# Fitting a nanobody to the helices of a DUF429 protein

A helical surface that mixes greasy and charged side chains asks two things of a binder. It has to shield the nonpolar groups from water while leaving nearby charges either solvated or paired. Our target, a DUF429 domain-containing protein from Thermoprotei, poses this problem with isoleucine, leucine, methionine and tyrosine set among lysines, arginines and aspartate.

Target: MEKAYVGIDLAANPKRCTGYAVITCGSRCILSLAKCLYSDDDIIAAVYDLKRCGRLVIALDAPFKISNGMRDVDRKMVSMGLKVLPPGFKHMRSLTLRAVKLVRMLNSLDIVDIYETHPRSALLNSGCNNIDELLMKFSISLGSYSLDNLTKDVRDAIIASIVSYCIDLKCCLKVEGSEGAIWLLDRVCKA

Starting nanobody: EVQLQESGGGLVQAGGSLRLSCAASGSIGDILVAGWYRQAPGKQREVVAVIFGPDFTIYVDSVKGRFTISRDNAKNTVYLQMNSLKPEDTAVYYCNVVYDLLTLKEEWGKGTLVTVSS

Predicted complex (target, then binder):
């Protein structure tokens, strides 16, 4: 059975691109989808299209629990030198509200496990200079995709999908606080 | 506090039809998502059909074209029309609703048994 690992770089506004990326692994791993999605319905449909891959791991670039101001985990990220915006900031509040609803809708499909990530911080902590180096370290083929032709949102979703892959293979760095965790990548490249 | 009650289950011969209803005991306001799930003896619960908002629906492949999920906001009720029933549809069917867009409360029904005889 082919496994699938989903990365989502959620936009607060559904009129803006949400990055959506899928890594599929059979005998080898390949970036099988990388695109913009917009509506929650389109995101739900895209995730459900993967149902043949069994239970799915999804790494989501958004907080999806409501909190007042900076979370414990946000402070830990800052102390590690990783730049995050707390969910209480105005536009982060909109993002979090969308994410909370989207996560509840995706969970109703009963085929997903959803984790919070921060793709820029994941890449930085990995020590890799770019997505190409990350993909090489994890032996993930780009297939027919060219990273230069993809938007930043879609490239961030690709990083999130690599985090998703690492959650299943236990090669992640988990930044854990009292209110939840943010999943990053272990250092796989030299500084 | 909202409670969900399923009805419409029972015994039916293969090829027959049933309509399940899931009625809420109070006002549920805006529904984010509602769904029907089933659990056959010795199996894990599985999704059957899900409705997001007013009309976006998803069905498990084995019921596509045979089952229809719908909702009636005026009656605070979610429905599952089950046509062309097969013995493998035999299960306890559960309703689930996520509602109240501010608090996103989730409620499960107690289940209704559907038995399809061959």
């Amino acid at each position: 059975m082919e496994k699938a690992y989903v990365g989502i770089d959620l936009a607060a506004n559904p009129k803006r691109c949400t990055g959506y990326a899928v890594i599929t692994c059979g005998s080898r791993c390949i970036l099988s989808l990388a695109k913009c999605l917009y509506s929650d319905d389109d995101i739900i449909a895209a995730v459900y299209d993967l149902k043949r891959c069994g239970r799915l791991v999804i790494a989501l670039d958004a907080p999806f629990k409501i909190s007042n101001g900076m979370r414990d985990v946000d402070r830990k990220m800052v102390s590690m030198g990783l730049k995050v915006l707390p969910p209480g900031f105005k536009h982060m509040r909109s993002l979090t509200l969308r994410a909370v609803k989207l996560v509840r809708m995706l969970n109703s499909l009963d085929i997903v496990d959803i984790y919070e990530t921060h793709p820029r911080s994941a890449l930085l902590n990995s020590g890799c200079n770019n997505i190409d180096e990350l993909l090489m370290k994890f032996s993930i083929s780009l297939g027919s995709y060219s990273l230069d032709n993809l938007t930043k949102d879609v490239r961030d979703a690709i990083i999130a999908s690599i985090v998703s892959y690492c959650i299943d293979l236990k090669c992640c760095l988990k930044v854990e606080g009292s209110e939840g965790a943010i999943w990053l990548l272990d250092r796989v490249c030299k500084a | 506090e909202v409670q969900l009650q399923e009805s419409g289950g029972g015994l039916v011969q293969a090829g027959g039809s049933l309509r399940l209803s899931c009625a809420a005991s109070g006002s549920i306001g805006d529904i984010l998502v509602a769904g029907w799930y089933r659990q056959a003896p010795g199996k894990q619960r599985e999704v059957v059909a899900v409705i997001f908002g007013p009309d976006f629906t998803i069905y498990v492949d084995s019921v596509k074209g045979r089952f229809t999920i719908s909702r009636d906001n005026a009656k605070n009720t979610v429905y599952l029309q089950m046509n062309s029933l097969k013995p493998e549809d035999t299960a306890v069917y559960y309703c689930n609703v996520v509602y109240d867009l501010l608090t996103l409360k989730e409620e499960w029904g107690k289940g209704t048994l559907v038995t399809v005889s061959s």

Every structure and binding call here comes from prediction, with nothing measured. Numbering runs sequentially along each chain rather than following an antibody scheme. Each variant is built on, and compared with, the working design, meaning the best so far. Edits are always to the binder.

## F52V + F56L + V98A + L104P

In CDR2, F52 rests on the target's I44, M105 and L109, and F56 on its D41 and I44. In CDR3, V98 meets target R104, while L104 covers target V100, K101 and R104 and makes a backbone hydrogen bond to that arginine.

If we introduce all four edits, we see far looser predicted binding. No reliable pose emerges. Smaller side chains plausibly cover less, and proline has no backbone NH to donate, but the causes cannot be separated.

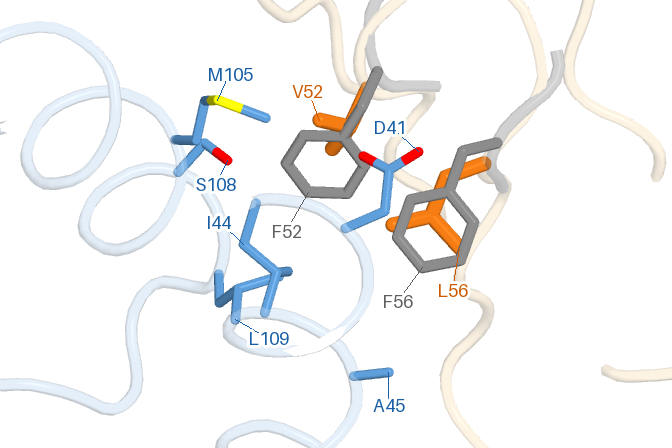
F52V and F56L near target D41, I44, M105 and L109, with old side chains gray, new ones orange and target residues blue. In every panel, a dashed line is a polar contact in that particular model; some don't hold up in repeat predictions, and the text doesn't count them.

## V33M

V33, in CDR1, sits against target S108. The way I read the prediction, V33M is a large loss for binding. The model cannot place the variant with confidence, perhaps because methionine is too long for this spot.

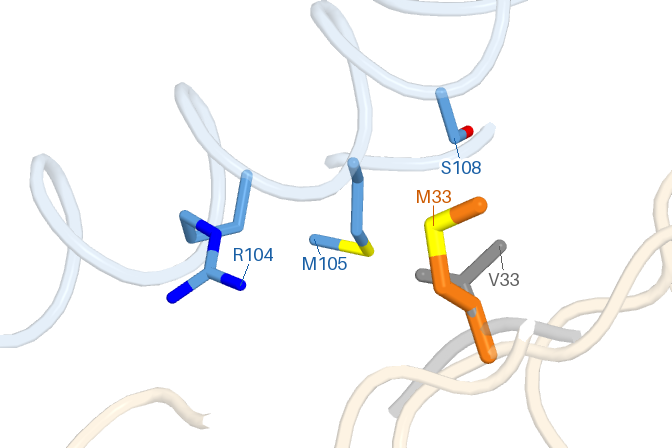
V33M laid onto the earlier design's pose, beside target R104, M105 and S108.

## L104Y

L104 lies across the target's V100, K101 and R104. The L104Y variant is predicted to be a weaker binder than the working design. Tyrosine keeps those contacts and the backbone hydrogen bond, but binder E106 loses its salt bridge to target R104. The ring may fit less comfortably than leucine, though the contacts do not settle the cause.

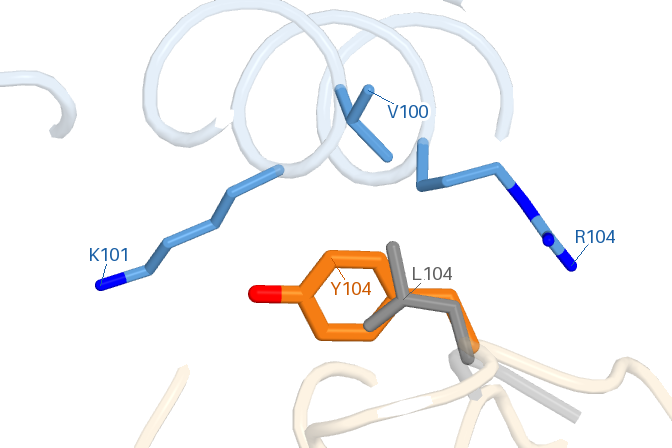
L104Y with target V100, K101 and R104.

## L101N

L101, in CDR3, only grazes target K101. The computed effect of L101N is strongly favorable for binding. Asparagine now nestles against the lysine, and a polar amide may suit that charged neighborhood better than leucine does. The working design takes on L101N.

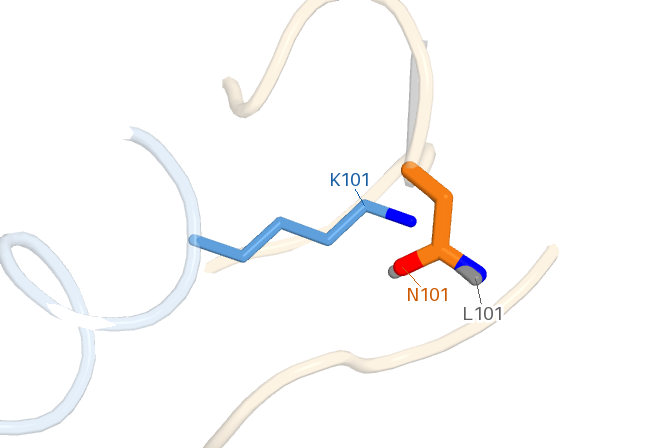
L101N next to target K101.

## F52P + F56T + V98P + N101D

F52 and F56 together cover the target's D41, I44, A45, M105 and L109. V98 touches target R104, and N101 target K101.

With these four edits, we see much looser modelled binding. The complex has no dependable arrangement. Removing both rings while adding two prolines could cost both packing and loop shape.

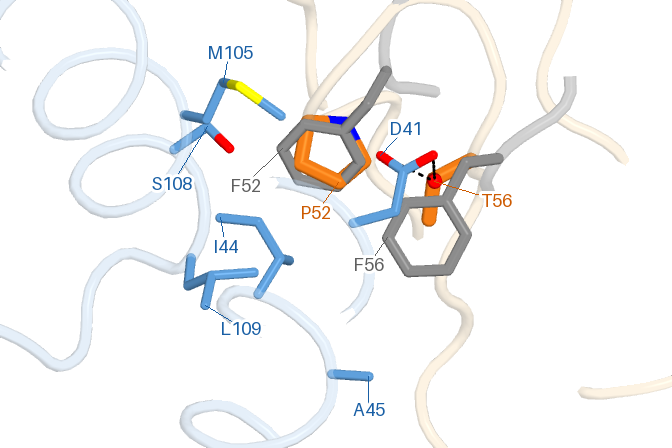
F52P and F56T with target D41, I44, A45, M105 and L109.

## F52V + N101D + L104F + K105F

F52 occupies the target's I44, M105 and L109 patch. In CDR3, N101 meets target K101, L104 spans target V100, K101 and R104, and K105 brushes target R104.

As I see it, this set is a heavy predicted loss for binding. The docking is too uncertain to read. Shrinking F52 again is a suspect, but so is the added bulk in CDR3.

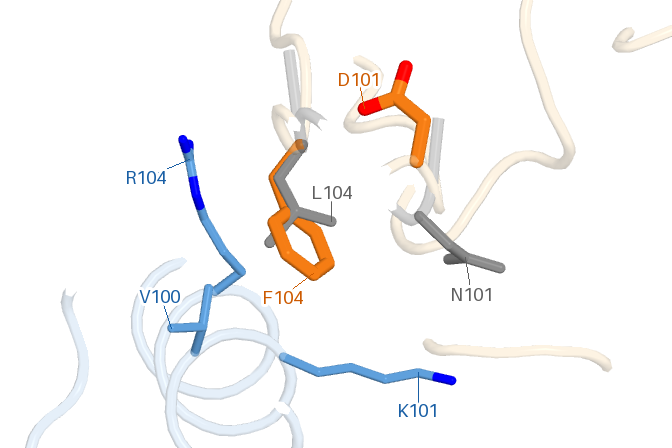
L104F and N101D with target V100, K101 and R104.

## L32P + N101S

L32, in CDR1, leans on the target's K101 and M105, and N101 touches the same lysine. This variant is expected to bind far more weakly than the working design. No trustworthy pose is found. Proline may distort CDR1, although serine's part is unknown.

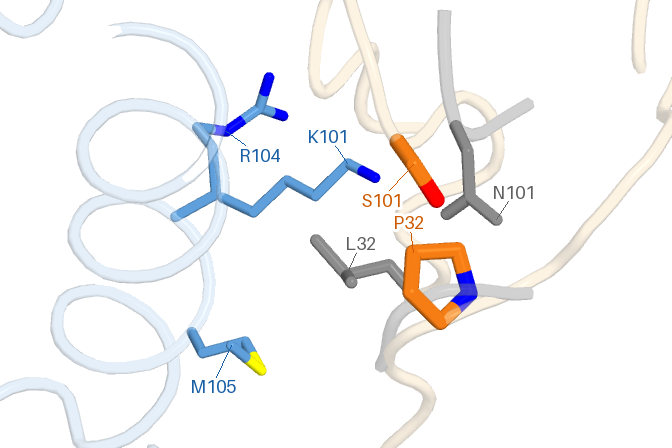
L32P and N101S laid onto the earlier design's pose, near target K101, R104 and M105.

## T103S + E106S

In CDR3, T103 has no lasting target contact, while E106 forms a salt bridge with target R104. The pair's predicted effect on binding is favorable.

Neither serine holds on to the target, and binder N101 slips off target K101, so the contacts do not explain the gain. The salt bridge looks dispensable, as exposed ion pairs often are when water competes for both charges. Both edits join the working design.

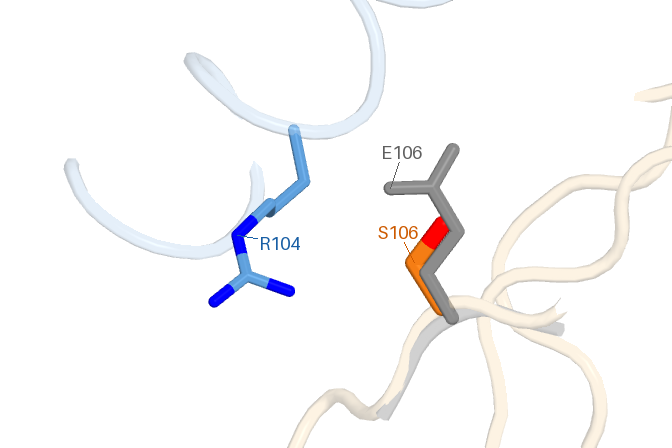
E106S beside target R104.

## L32G + V33S + F52K + I58L

L32 and V33 cover the target's K101, M105 and S108. In CDR2, F52 sits on target I44, M105 and L109, and I58 on target Y48 and L109.

If we make these edits, predicted binding loosens sharply. The model settles on no convincing complex. The set strips nonpolar surface from CDR1 and puts a charge against a greasy patch, and either could be costly.

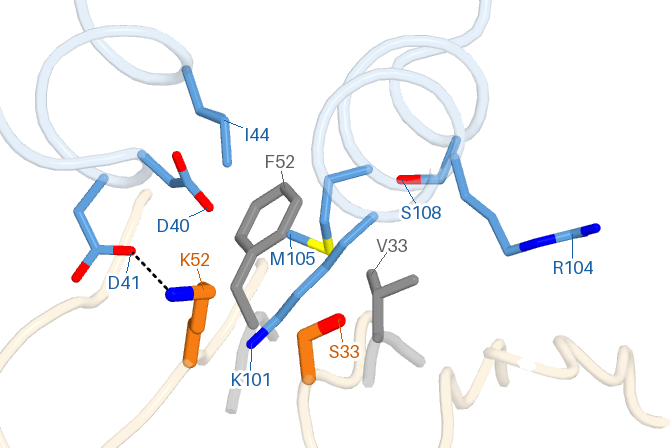
F52K and V33S with target D41, I44, R104, M105 and S108.

## P54G + V98L

P54, in CDR2, makes no steady contact, and V98 now only skims target R104. To my eye, the computed result is a large loss for binding.

The pose shifts. L98 presses on target R104, binder Y99 makes a backbone hydrogen bond to it, and binder G54, D55 and F56 make others to target D41. Meanwhile, binder L32 leaves target K101, and the framework loses Y37's hydrogen bond to target S108 and R45's salt bridge to target D110. The larger leucine may push the binder into a poorer fit, but it is not tested alone.

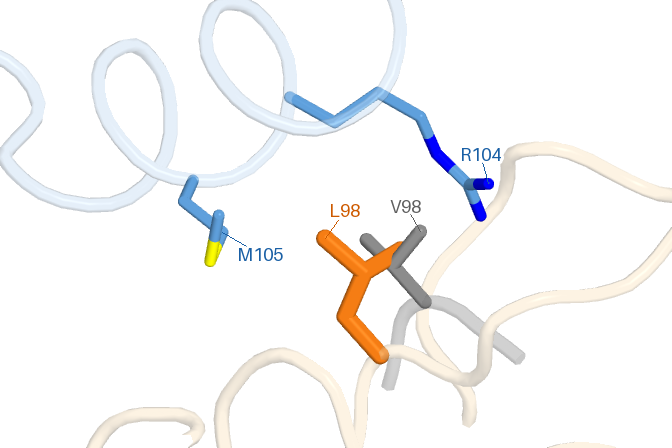
V98L with target R104 and M105.

## V50W + P54G + F56L + Y59I

All four positions are in CDR2. V50 hardly reaches target S108, P54 has no steady partner, F56 covers target D41, I44 and A45, and Y59 makes a backbone hydrogen bond to target Y48. This variant is a stronger predicted binder than the working design.

W50 spreads over the target's Y48, S108 and L109 and hydrogen-bonds to the S108 backbone. L56 keeps its predecessor's packing and adds a backbone hydrogen bond to target D41, which G54 grazes. I59 lets go of the target. Binder L32 and V98 gain contact with target R104, and D100 with target K101, while the contacts of binder V33, Y37 and R45 disappear.

Tryptophan's broad ring and NH donor plausibly suit this patch, though the credit belongs to the whole set. All four edits carry forward.

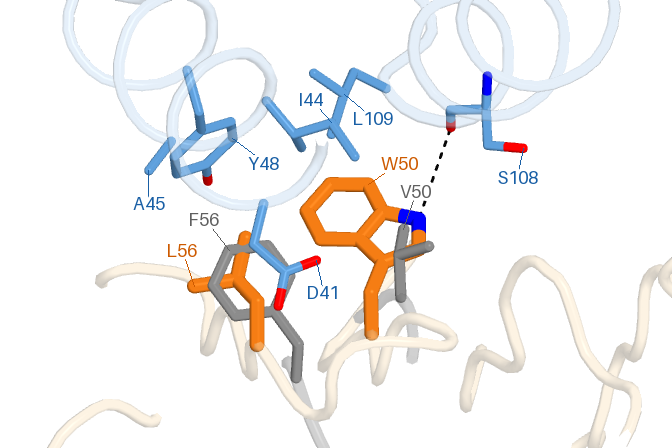
F56L and V50W with target D41, I44, A45, Y48, S108 and L109.

## L56K + D100Y

L56 lies on the target's D41, I44 and A45, and D100, in CDR3, forms a salt bridge with target K101. The modelled effect of these edits is strongly unfavorable.

K56 touches only target D41, and Y100 moves to target L97. Binder L32 leaves target R104, and the hydrogen bonds from W50 and L104 vanish. Giving up nonpolar packing and a charge pair together probably unsettles the wider interface.

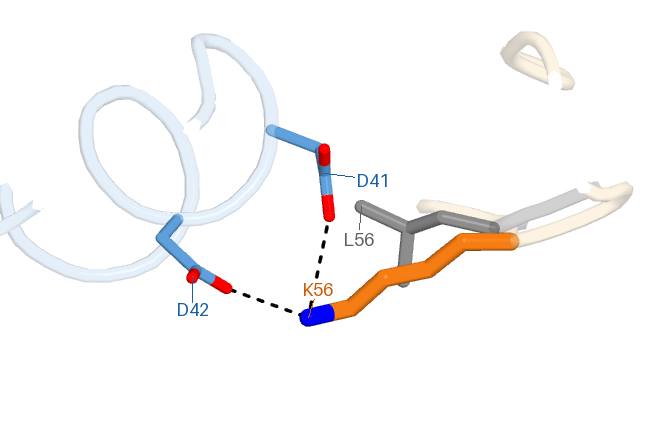
L56K near target D41 and D42, with the old binder laid onto the new pose.

## W50N + L56R

W50 covers target Y48, S108 and L109, and L56 covers target D41, I44 and A45. Introduce both edits, and we see looser predicted binding.

N50 reaches only target S108. R56 forms a salt bridge with target D41 but abandons I44 and A45. Binder V33, V47 and L102 pick up contacts, while L32, D100 and L104 each lose some. The new ion pair apparently cannot repay the lost packing.

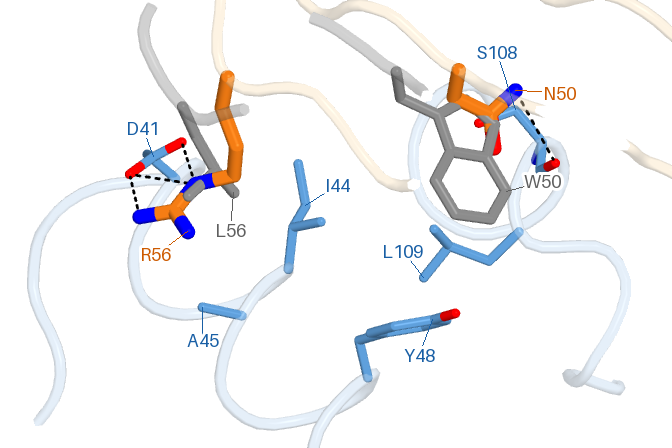
L56R and W50N with target D41, I44, A45, Y48, S108 and L109.

## W50S + D100G

W50 both packs and hydrogen-bonds around target S108, while D100 pairs with target K101. I read this combination as a predicted loss for binding.

S50 and G100 barely reach those partners. Binder V33 and I58 gain packing and N101 hydrogen-bonds to target K101, but L32 and L104 lose interactions with target R104. The neighbors seem to compensate only in part.

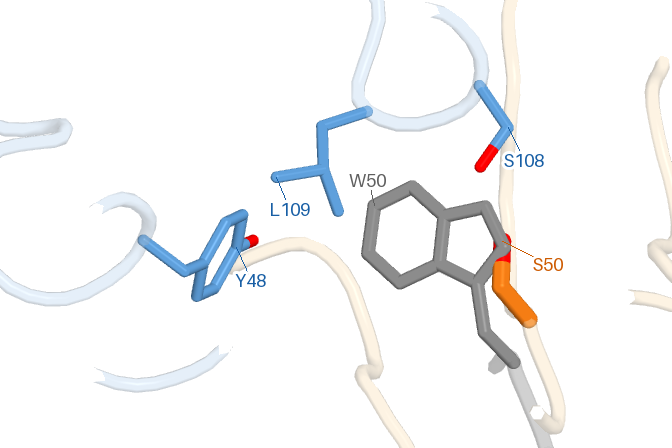
W50S with target Y48, S108 and L109.

## L32W + W50L + F52L + D100E

L32 touches the target's K101, R104 and M105, W50 its Y48, S108 and L109, and F52 its I44 and M105. D100 pairs with target K101.

This variant is computed to be a much weaker binder than the working design. Its placement is unresolved. The edits preserve broad chemical character, which hints that size and shape matter too.

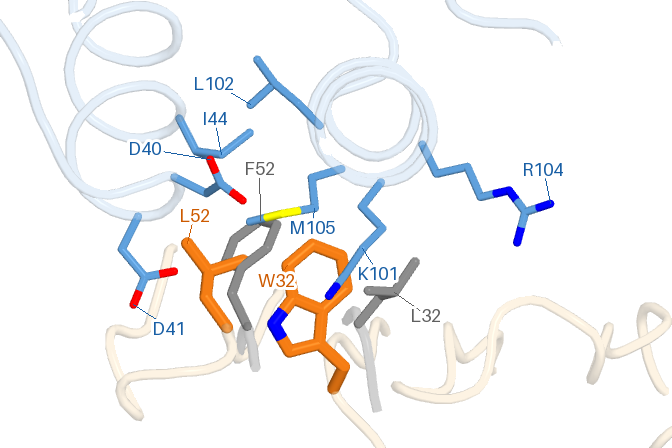
F52L and L32W with target D41, I44, K101, R104 and M105.

## What this target wants

The best design carries V50W + P54G + F56L + Y59I + L101N + T103S + E106S. It is predicted to bind far better than the start, with a confidently modelled interface.

Final nanobody: EVQLQESGGGLVQAGGSLRLSCAASGSIGDILVAGWYRQAPGKQREVVAWIFGGDLTIIVDSVKGRFTISRDNAKNTVYLQMNSLKPEDTAVYYCNVVYDNLSLKSEWGKGTLVTVSS

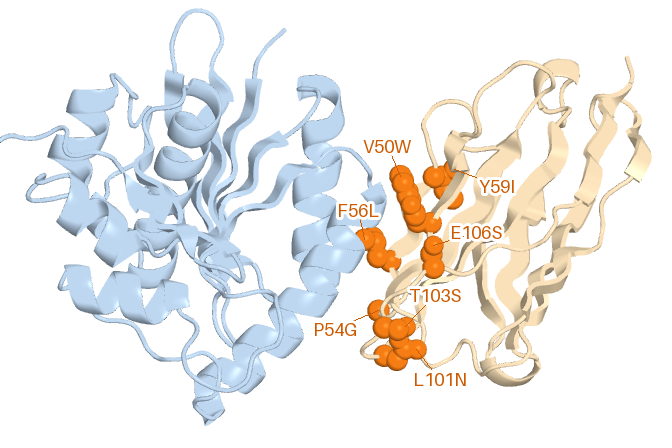
The final complex, target pale blue and binder pale orange, with side chains that differ from the start as orange spheres.

The predictions favor broad nonpolar coverage from CDR2: W50 over target Y48, S108 and L109, F52 on target I44 and M105, L56 on target D41, I44 and A45, and I58 on target Y48. Binder L32, V98 and L104 add medium-sized aliphatic side chains around target R104, whose hydrocarbon stem offers packing surface.

Polar interactions complete the modelled fit. Binder W50, L56 and L104 make hydrogen bonds involving backbone atoms with target S108, D41 and R104, respectively. Acidic binder D100 and framework D61 pair with target K101 and R52. At binder position 101, asparagine is favored over leucine, the only gain traced to a single edit.

Among single edits, the predictions argue against methionine at binder position 33 and tyrosine at 104. More tentatively, since these come only in combinations, they advise against replacing binder F52, shrinking W50, removing the charge of D100, putting a positive charge at 56, or adding prolines at contact positions.